# Shaping a nanobody against a lysoplasmalogenase

Target, a lysoplasmalogenase from Nocardiaceae: MRLTDASYTDAAYAAAAVATVVGAATHRSRLHAVAKPLLMPLLAVRSGAHRQPLLALGLGAATLGDIAMIDPDDDRRFTLGASSFAVMQGCWSILLYRNGSRPHSADVAPRVLGWAVGAVVATRCSPTVAPVSMAYGIALGTMSVLGADGDTRAVVGSTLFTVSDALVLARRVISDDRARTALEAVVLTTYIAAQYALVDSLTVSRRE

Starting binder, a nanobody: EVQLVESGGGLVQAGGSLRLSCVASGITDDASKMAWYRQPPGNERDWVATIDPDYIKYADSVKGRFTVSRDNAKNTLYLQMNSLEPEDTATYYCWDLYYEIWGQGTLVTVSS

Predicted complex (target, then binder):
């Protein structure tokens, strides 16, 4: 049983989350650029990541990915971000496996299909980033298969992460400015919630 | 120094039951995520079950037959093994995910 205490880090994470999403939605690039890189360090503080090297590495990689993806329309930053998040996905996959998650064919099949759909979209609609998107999709799919066999937090978190990343790709192929802004807000919101749930599931240091 | 000591292993007939204990000593923190593993003769260690305060997960091969429980007052993790099969024969290890330590193991032999 987990002791629940008032957490200044939960309040700080919520504030940084609101600032990140509002900054993107209202085109306040300085607010977005300051708030977004704080998200994963706040989860590192919340989770006591200093005691879990693999969790710390994953959150460090996610922080670099968040910084790179401040401007996700730049192909070079997109590639750096996807690569950084691939490292994080490797970290999350190892941690899920250590928690007892195992791949099951019922979970693998839909992720292979989802990867194939994403690969077609990337090669047809955004070919400059298709190779890194396809490679990243394997890393994400691996984490998502293992997340499906995890606890409720891991299932919710990995599902939201997959939705968020699908919307990142969808946003790249849409030209309408209002739709792109709305999609970015949804991407950020689902990502922020996904990481909170996943990190909470992967934290092994609990008081009782 | 944190140590884990497993006990309760032995010889049991197929269909029988056995209860393993893992006593944690030298703990300065509250209970953390722990697991049971087993190593069949000549094979690698296989995951059996994981317990954290809000969640218990079992390997498919033991679901419905094995039950993990914890007594925090005694710093003891239990594995209740029912309907034992010869393939359950293995050395059973306790693993603490936080301290990343193994116990010495306790041998379970299930005869047909």

The target site combines helix residues, including Arg51, Asn99, Asp149 and Arg153, with neighbouring loops and the C-terminal tail, Thr203 to Glu208. The binder meets it mainly through its three binding loops, CDR1 to CDR3. Numbering is sequential along each chain and follows no antibody scheme.

All structures and outcomes here are computed, not measured. Each mutant is made from the best design so far, the incumbent, and compared with it.

## Mutant 1

How should p.Thr50Arg + p.Pro53Trp rank against the incumbent in binding the target?

Prediction: Below it, so the starting design stays.

In CDR2, Thr50 hydrogen-bonds to the backbone of target Asn99. The longer Arg50 reaches target Gly100 and forms a salt bridge with Asp149 instead, while Trp53 engages target Ser205 and Arg206. The binder shifts, pulling its Trp47 and Tyr98 off target Gly100, Arg102 and Arg51. That displacement may outweigh the new contacts.

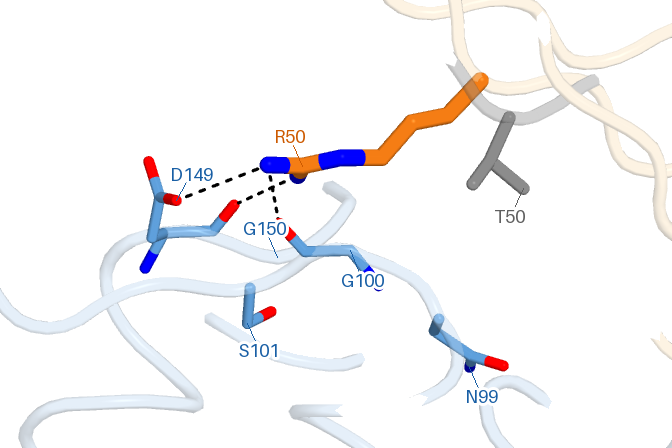
The p.Thr50Arg site, with the old side chain gray, the new one orange and target residues, including Asn99, Gly100 and Asp149, blue. Here and below, any dashes link polar atoms that lie close in one sampled model; the discussion ignores those that don't recur across predictions.

## Mutant 2

Does p.Ser32Ile + p.Lys57Thr impair binding?

Prediction: Yes, severely. The incumbent stays.

Ser32 in CDR1 has no stable contact, whereas Lys57 in CDR2 rests against target Gly100 and pairs with Asp149. The mutant cannot be placed reliably on the target. Both new side chains branch close to the backbone and may fit poorly, but their effects cannot be separated.

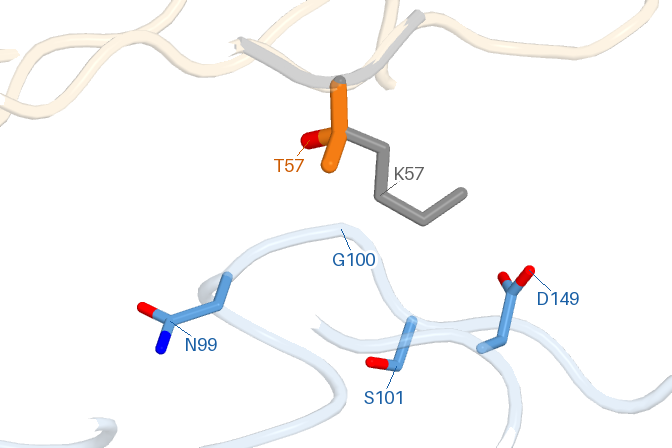
The p.Lys57Thr substitution, overlaid on the earlier design's pose, with target Gly100 and Asp149.

## Mutant 3

Would the nanobody bind better or worse after p.Asp29Tyr + p.Tyr55Asp?

Prediction: Far worse. Neither substitution is kept.

Asp29 in CDR1 has no steady partner in the incumbent, while Tyr55 in CDR2 lies against target Gly150 and Asp151. No dependable pose emerges. Replacing that ring with a negative charge beside target Asp151 is a plausible cause, though binder Tyr29 may contribute.

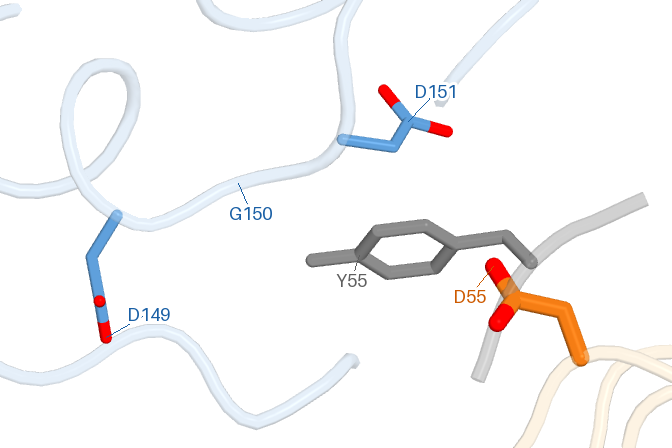
The p.Tyr55Asp site with target Asp149, Gly150 and Asp151.

## Mutant 4

How would you characterise the binding outcome of p.Lys33Arg?

Prediction: Improved binding. This mutant becomes the incumbent.

Lys33 in CDR1 packs against target Asn99 and Val204 and hydrogen-bonds to the Ser201 backbone. Arginine keeps these contacts and adds a hydrogen bond to Asn99, which binder Leu97 now touches too. Its broad guanidinium group offers more hydrogen-bond donors, apparently enough to offset the nearby positive charge of target Arg153.

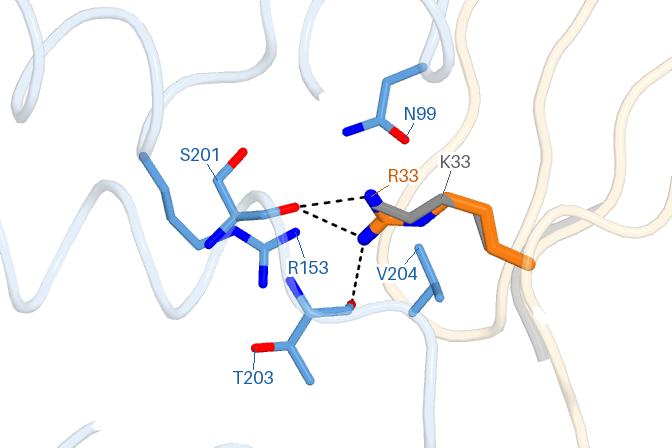
The p.Lys33Arg site with target Asn99, Arg153, Ser201 and Val204.

## Mutant 5

Where should p.Tyr98Met rank against the incumbent?

Prediction: Above it. Met98 is carried forward with Arg33.

At this CDR3 position, both side chains lie against target Arg51, Val204 and Ser205. Flexible methionine may let the surfaces settle together better than a rigid ring does. Consistent with that, the backbones of binder Arg33 and Asp54 gain hydrogen bonds to target Val204 and Arg153, respectively.

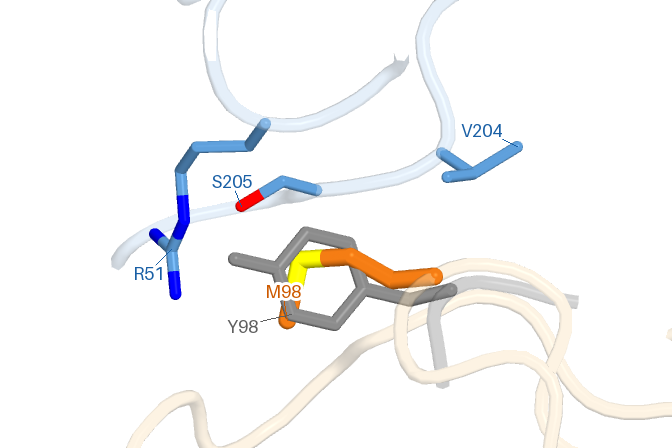
The p.Tyr98Met site with target Arg51, Val204 and Ser205.

## Mutant 6

Does p.Leu97Asn impair binding?

Prediction: Yes, greatly. Leu97 stays.

Leu97 in CDR3 sits against target Asn99 and Val204, but asparagine only grazes Gln52, Asn99 and Leu202. The binder moves, and its Arg33 loses hydrogen bonds to the backbone of target Thr203 and Val204. Leucine's nonpolar bulk probably steadies the interface in a way that new polar contacts elsewhere cannot.

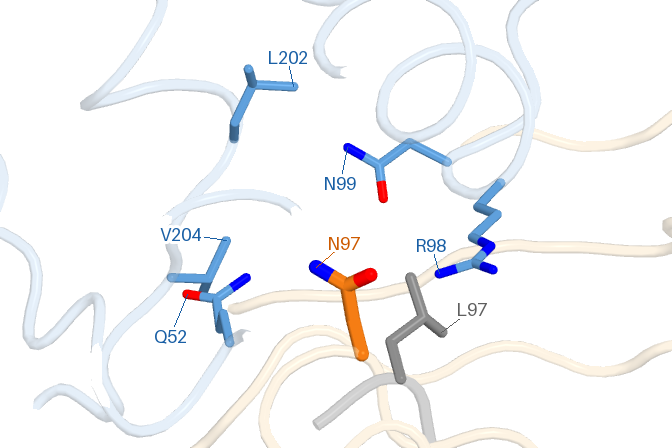
The p.Leu97Asn site with target Gln52, Asn99, Leu202 and Val204.

## Mutant 7

Would binding be better or worse after p.Ser32Tyr + p.Tyr99Asn?

Prediction: Worse. The incumbent stays.

Binder Ser32 only brushes target Val204, whereas Tyr32 lies along Val204 to Arg206 and adds a backbone hydrogen bond. In CDR3, Asn99 gives up tyrosine's faint contact with target Arg51. Binder Asp54 and Tyr55 also lose contacts with target Arg153 and Asn99, suggesting that the gain on the tail comes at CDR2's expense.

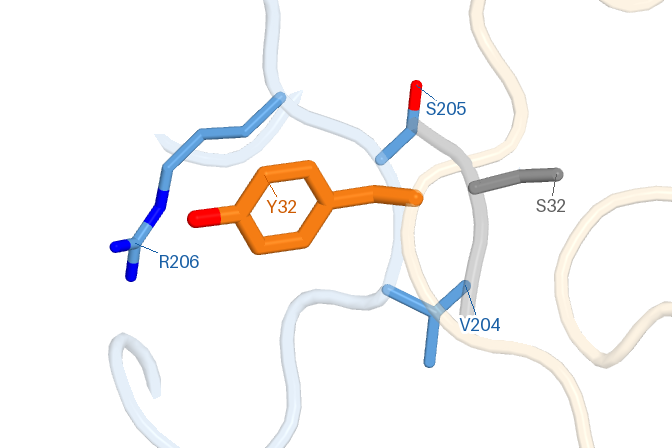
The p.Ser32Tyr site with target Val204, Ser205 and Arg206.

## Mutant 8

What is the binding outcome of p.Ala31Asp + p.Leu97Asn?

Prediction: Strongly impaired binding. Both are discarded.

In CDR1, position 31 trades contact with target Glu208 for Ser205. Binder Asn97 still touches target Val204 but loses leucine's packing against Asn99. Because p.Leu97Asn is very damaging alone, it could explain the result, leaving the effect of Asp31 unknown.

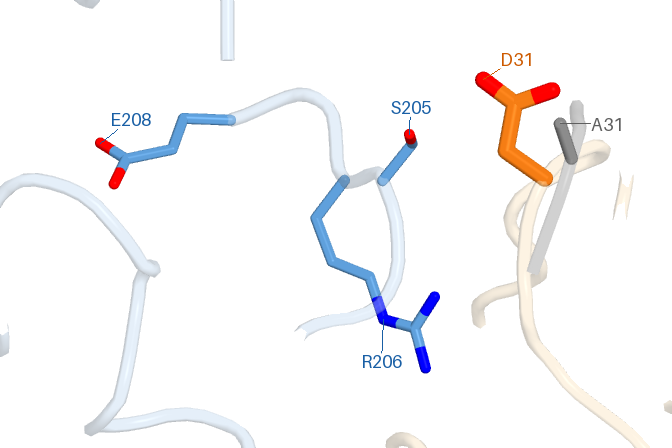
The p.Ala31Asp site with target Ser205, Arg206 and Glu208.

## Mutant 9

How should p.Ala31Trp + p.Lys57Met rank against the incumbent?

Prediction: Above it. Both join Arg33 and Met98 in the new incumbent.

Where binder Ala31 touches target Glu208, the broad Trp31 covers Val204 to Arg206. Its backbone hydrogen-bonds to this tail, as does that of binder Asp30. Met57 gives up lysine's salt bridge to target Asp149 and rests against Gly150. That bridge is therefore dispensable here, although neither substitution can be credited alone.

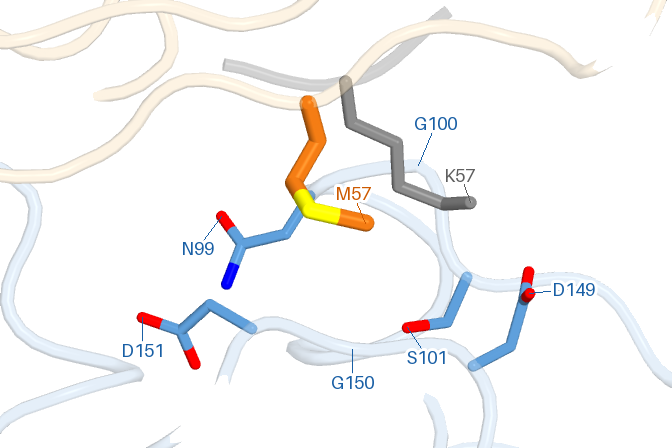
The p.Lys57Met site with target Gly100, Asp149 and Gly150.

## Mutant 10

Does p.Asp52Asn impair binding?

Prediction: No, binding is about the same. The incumbent stays.

Asp52 in CDR2 scarcely reaches target Thr203, and its neutral counterpart has no lasting contact. Binder Asp54 and Tyr55 rearrange their interactions with target Arg153 and Asn99 but keep those partners. The charge at position 52 seems to matter little in this design.

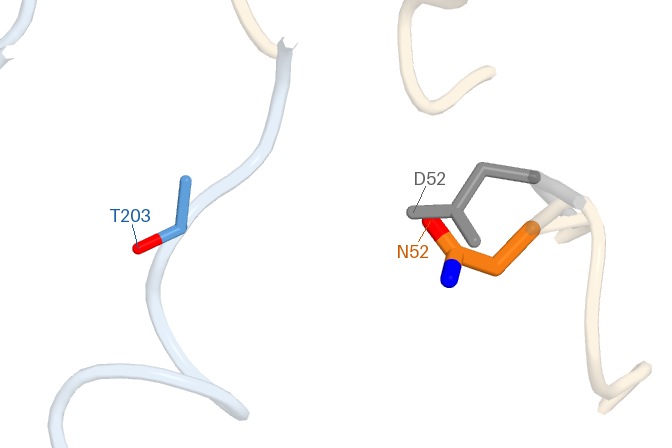
The p.Asp52Asn site with target Thr203.

## Mutant 11

Would the nanobody bind better or worse after p.Thr50Ser?

Prediction: Far worse. Thr50 stays.

Serine retains a hydroxyl that could copy threonine's hydrogen bond to the backbone of target Asn99, yet the mutant finds no reliable placement. The contacts do not explain this. Threonine's extra methyl group may orient the hydroxyl or support CDR2.

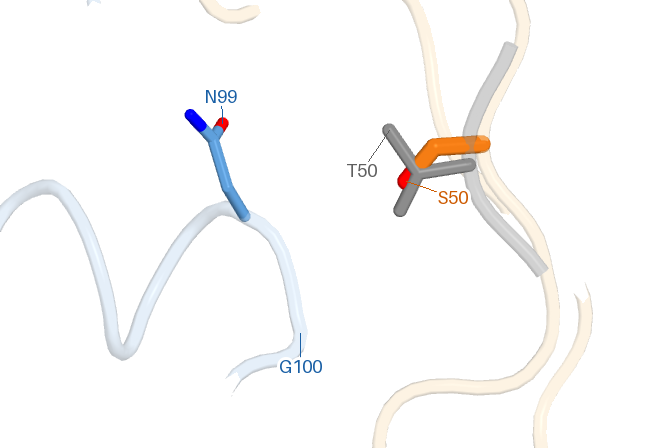
The p.Thr50Ser site with target Asn99 and Gly100.

## Mutant 12

How would you characterise binding after p.Met98Ile?

Prediction: Severely impaired. Met98 stays.

Binder Met98 fits among target Arg51, Gln52, Val204 and Ser205. With isoleucine, the binder's position becomes uncertain. Both residues are nonpolar and similar in size, so the difference probably lies in shape: methionine is longer, unbranched and more flexible.

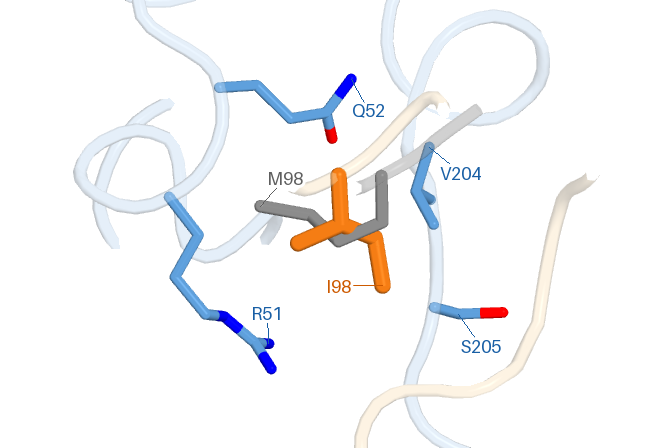
The p.Met98Ile site with target Arg51, Gln52, Val204 and Ser205.

## Mutant 13

Where should p.Asp29Val + p.Met98Tyr rank against the incumbent?

Prediction: Far below it. Neither is kept.

In the incumbent, Asp29 now forms salt bridges with target Arg51 and Arg207 and a hydrogen bond to Ser205. Valine's side chain can supply none of these, and Tyr98 undoes an earlier improvement beside the same Arg51. No trustworthy pose results, and either change could contribute.

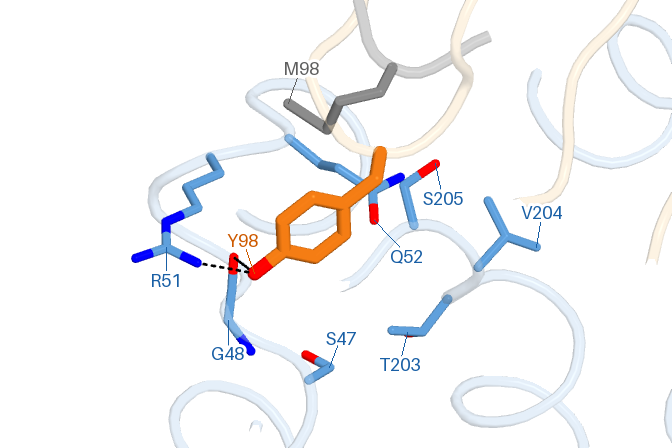
The p.Met98Tyr site with target Arg51, Gln52, Val204 and Ser205.

## Mutant 14

Does p.Tyr55Met impair binding?

Prediction: Yes, by a wide margin. Tyr55 stays.

Binder Tyr55 lies against target Asn99 and Asp151 and hydrogen-bonds to the Asn99 backbone. The mutant has no well-defined placement. Methionine offers nonpolar surface but lacks both the flat ring and the hydroxyl, which likely suit this polar patch.

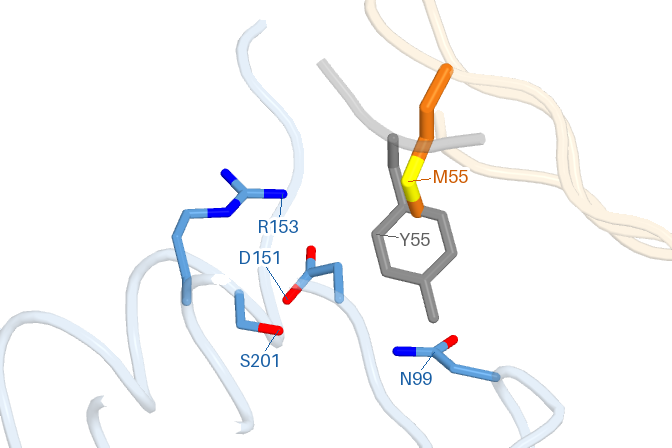
The p.Tyr55Met site with target Asn99, Asp151 and Arg153.

## Mutant 15

Would binding be better or worse after p.Asp29Val alone?

Prediction: Much worse. Asp29 stays.

Even with Met98 retained, the binder cannot be positioned with confidence, so this substitution could by itself account for mutant 13. The aspartate probably ties target Arg51 to Arg207 on the tail, a job that uncharged valine cannot do.

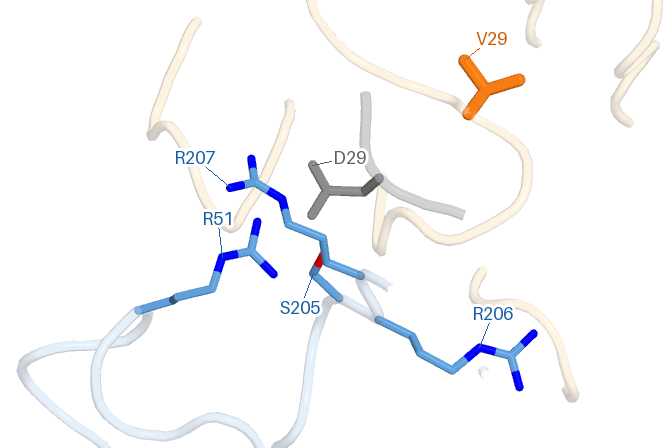
The p.Asp29Val substitution, overlaid on the earlier design's pose, with target Arg51, Ser205 and Arg207.

## Mutant 16

What is the binding outcome of p.Tyr55Val?

Prediction: Greatly impaired binding. The incumbent stays.

No reliable pose emerges. Valine is probably too short to span target Asn99 and Asp151, and it cannot replace tyrosine's hydrogen bond. Together with the methionine result, this suggests that nonpolar character alone is insufficient at binder position 55.

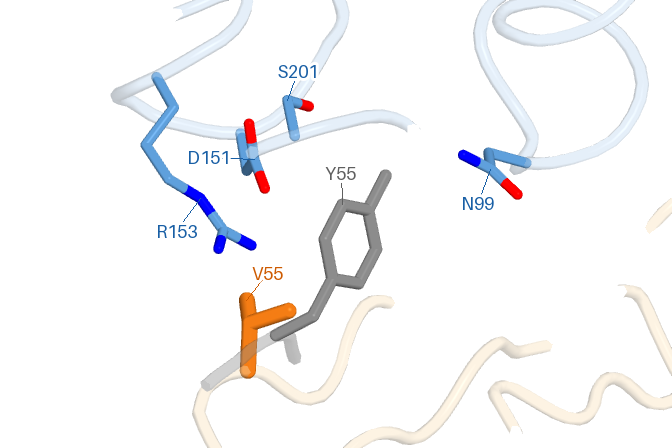
The p.Tyr55Val site with target Asn99, Asp151 and Arg153.

## What this target wants from a binder

The best design carries p.Ala31Trp + p.Lys33Arg + p.Lys57Met + p.Tyr98Met. It has a confidently modelled interface and is predicted to bind far better than the starting nanobody.

Final sequence: EVQLVESGGGLVQAGGSLRLSCVASGITDDWSRMAWYRQPPGNERDWVATIDPDYIMYADSVKGRFTVSRDNAKNTLYLQMNSLEPEDTATYYCWDLMYEIWGQGTLVTVSS

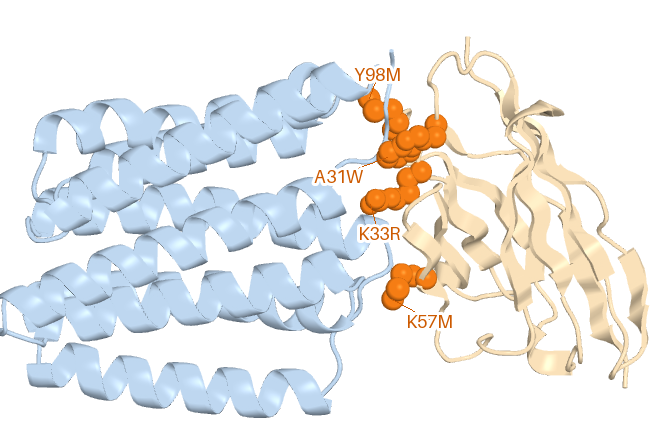
The final complex, with the target pale blue, the binder pale orange and side chains that differ from the start as orange spheres.

The predictions favor a binder that holds the target's tail and its Asn99 region together. In CDR1, that means acidic Asp29 between target Arg51 and Arg207, and Arg33 linking target Asn99 to the tail. In CDR3, they favor nonpolar Leu97 and flexible Met98 around target Val204. In CDR2, they favor Thr50 and aromatic Tyr55, both hydrogen-bonded to the backbone of target Asn99. Bulky Trp31 along the tail and Met57 against target Gly150 are supported only as a pair, while binder position 52 tolerates losing its charge.

The predictions argue against valine at binder position 29, asparagine at 97, isoleucine at 98, removing the tyrosine at 55, and even trimming Thr50 to serine. They also caution against adding bulky side chains whose new contacts come with the loss of established ones elsewhere.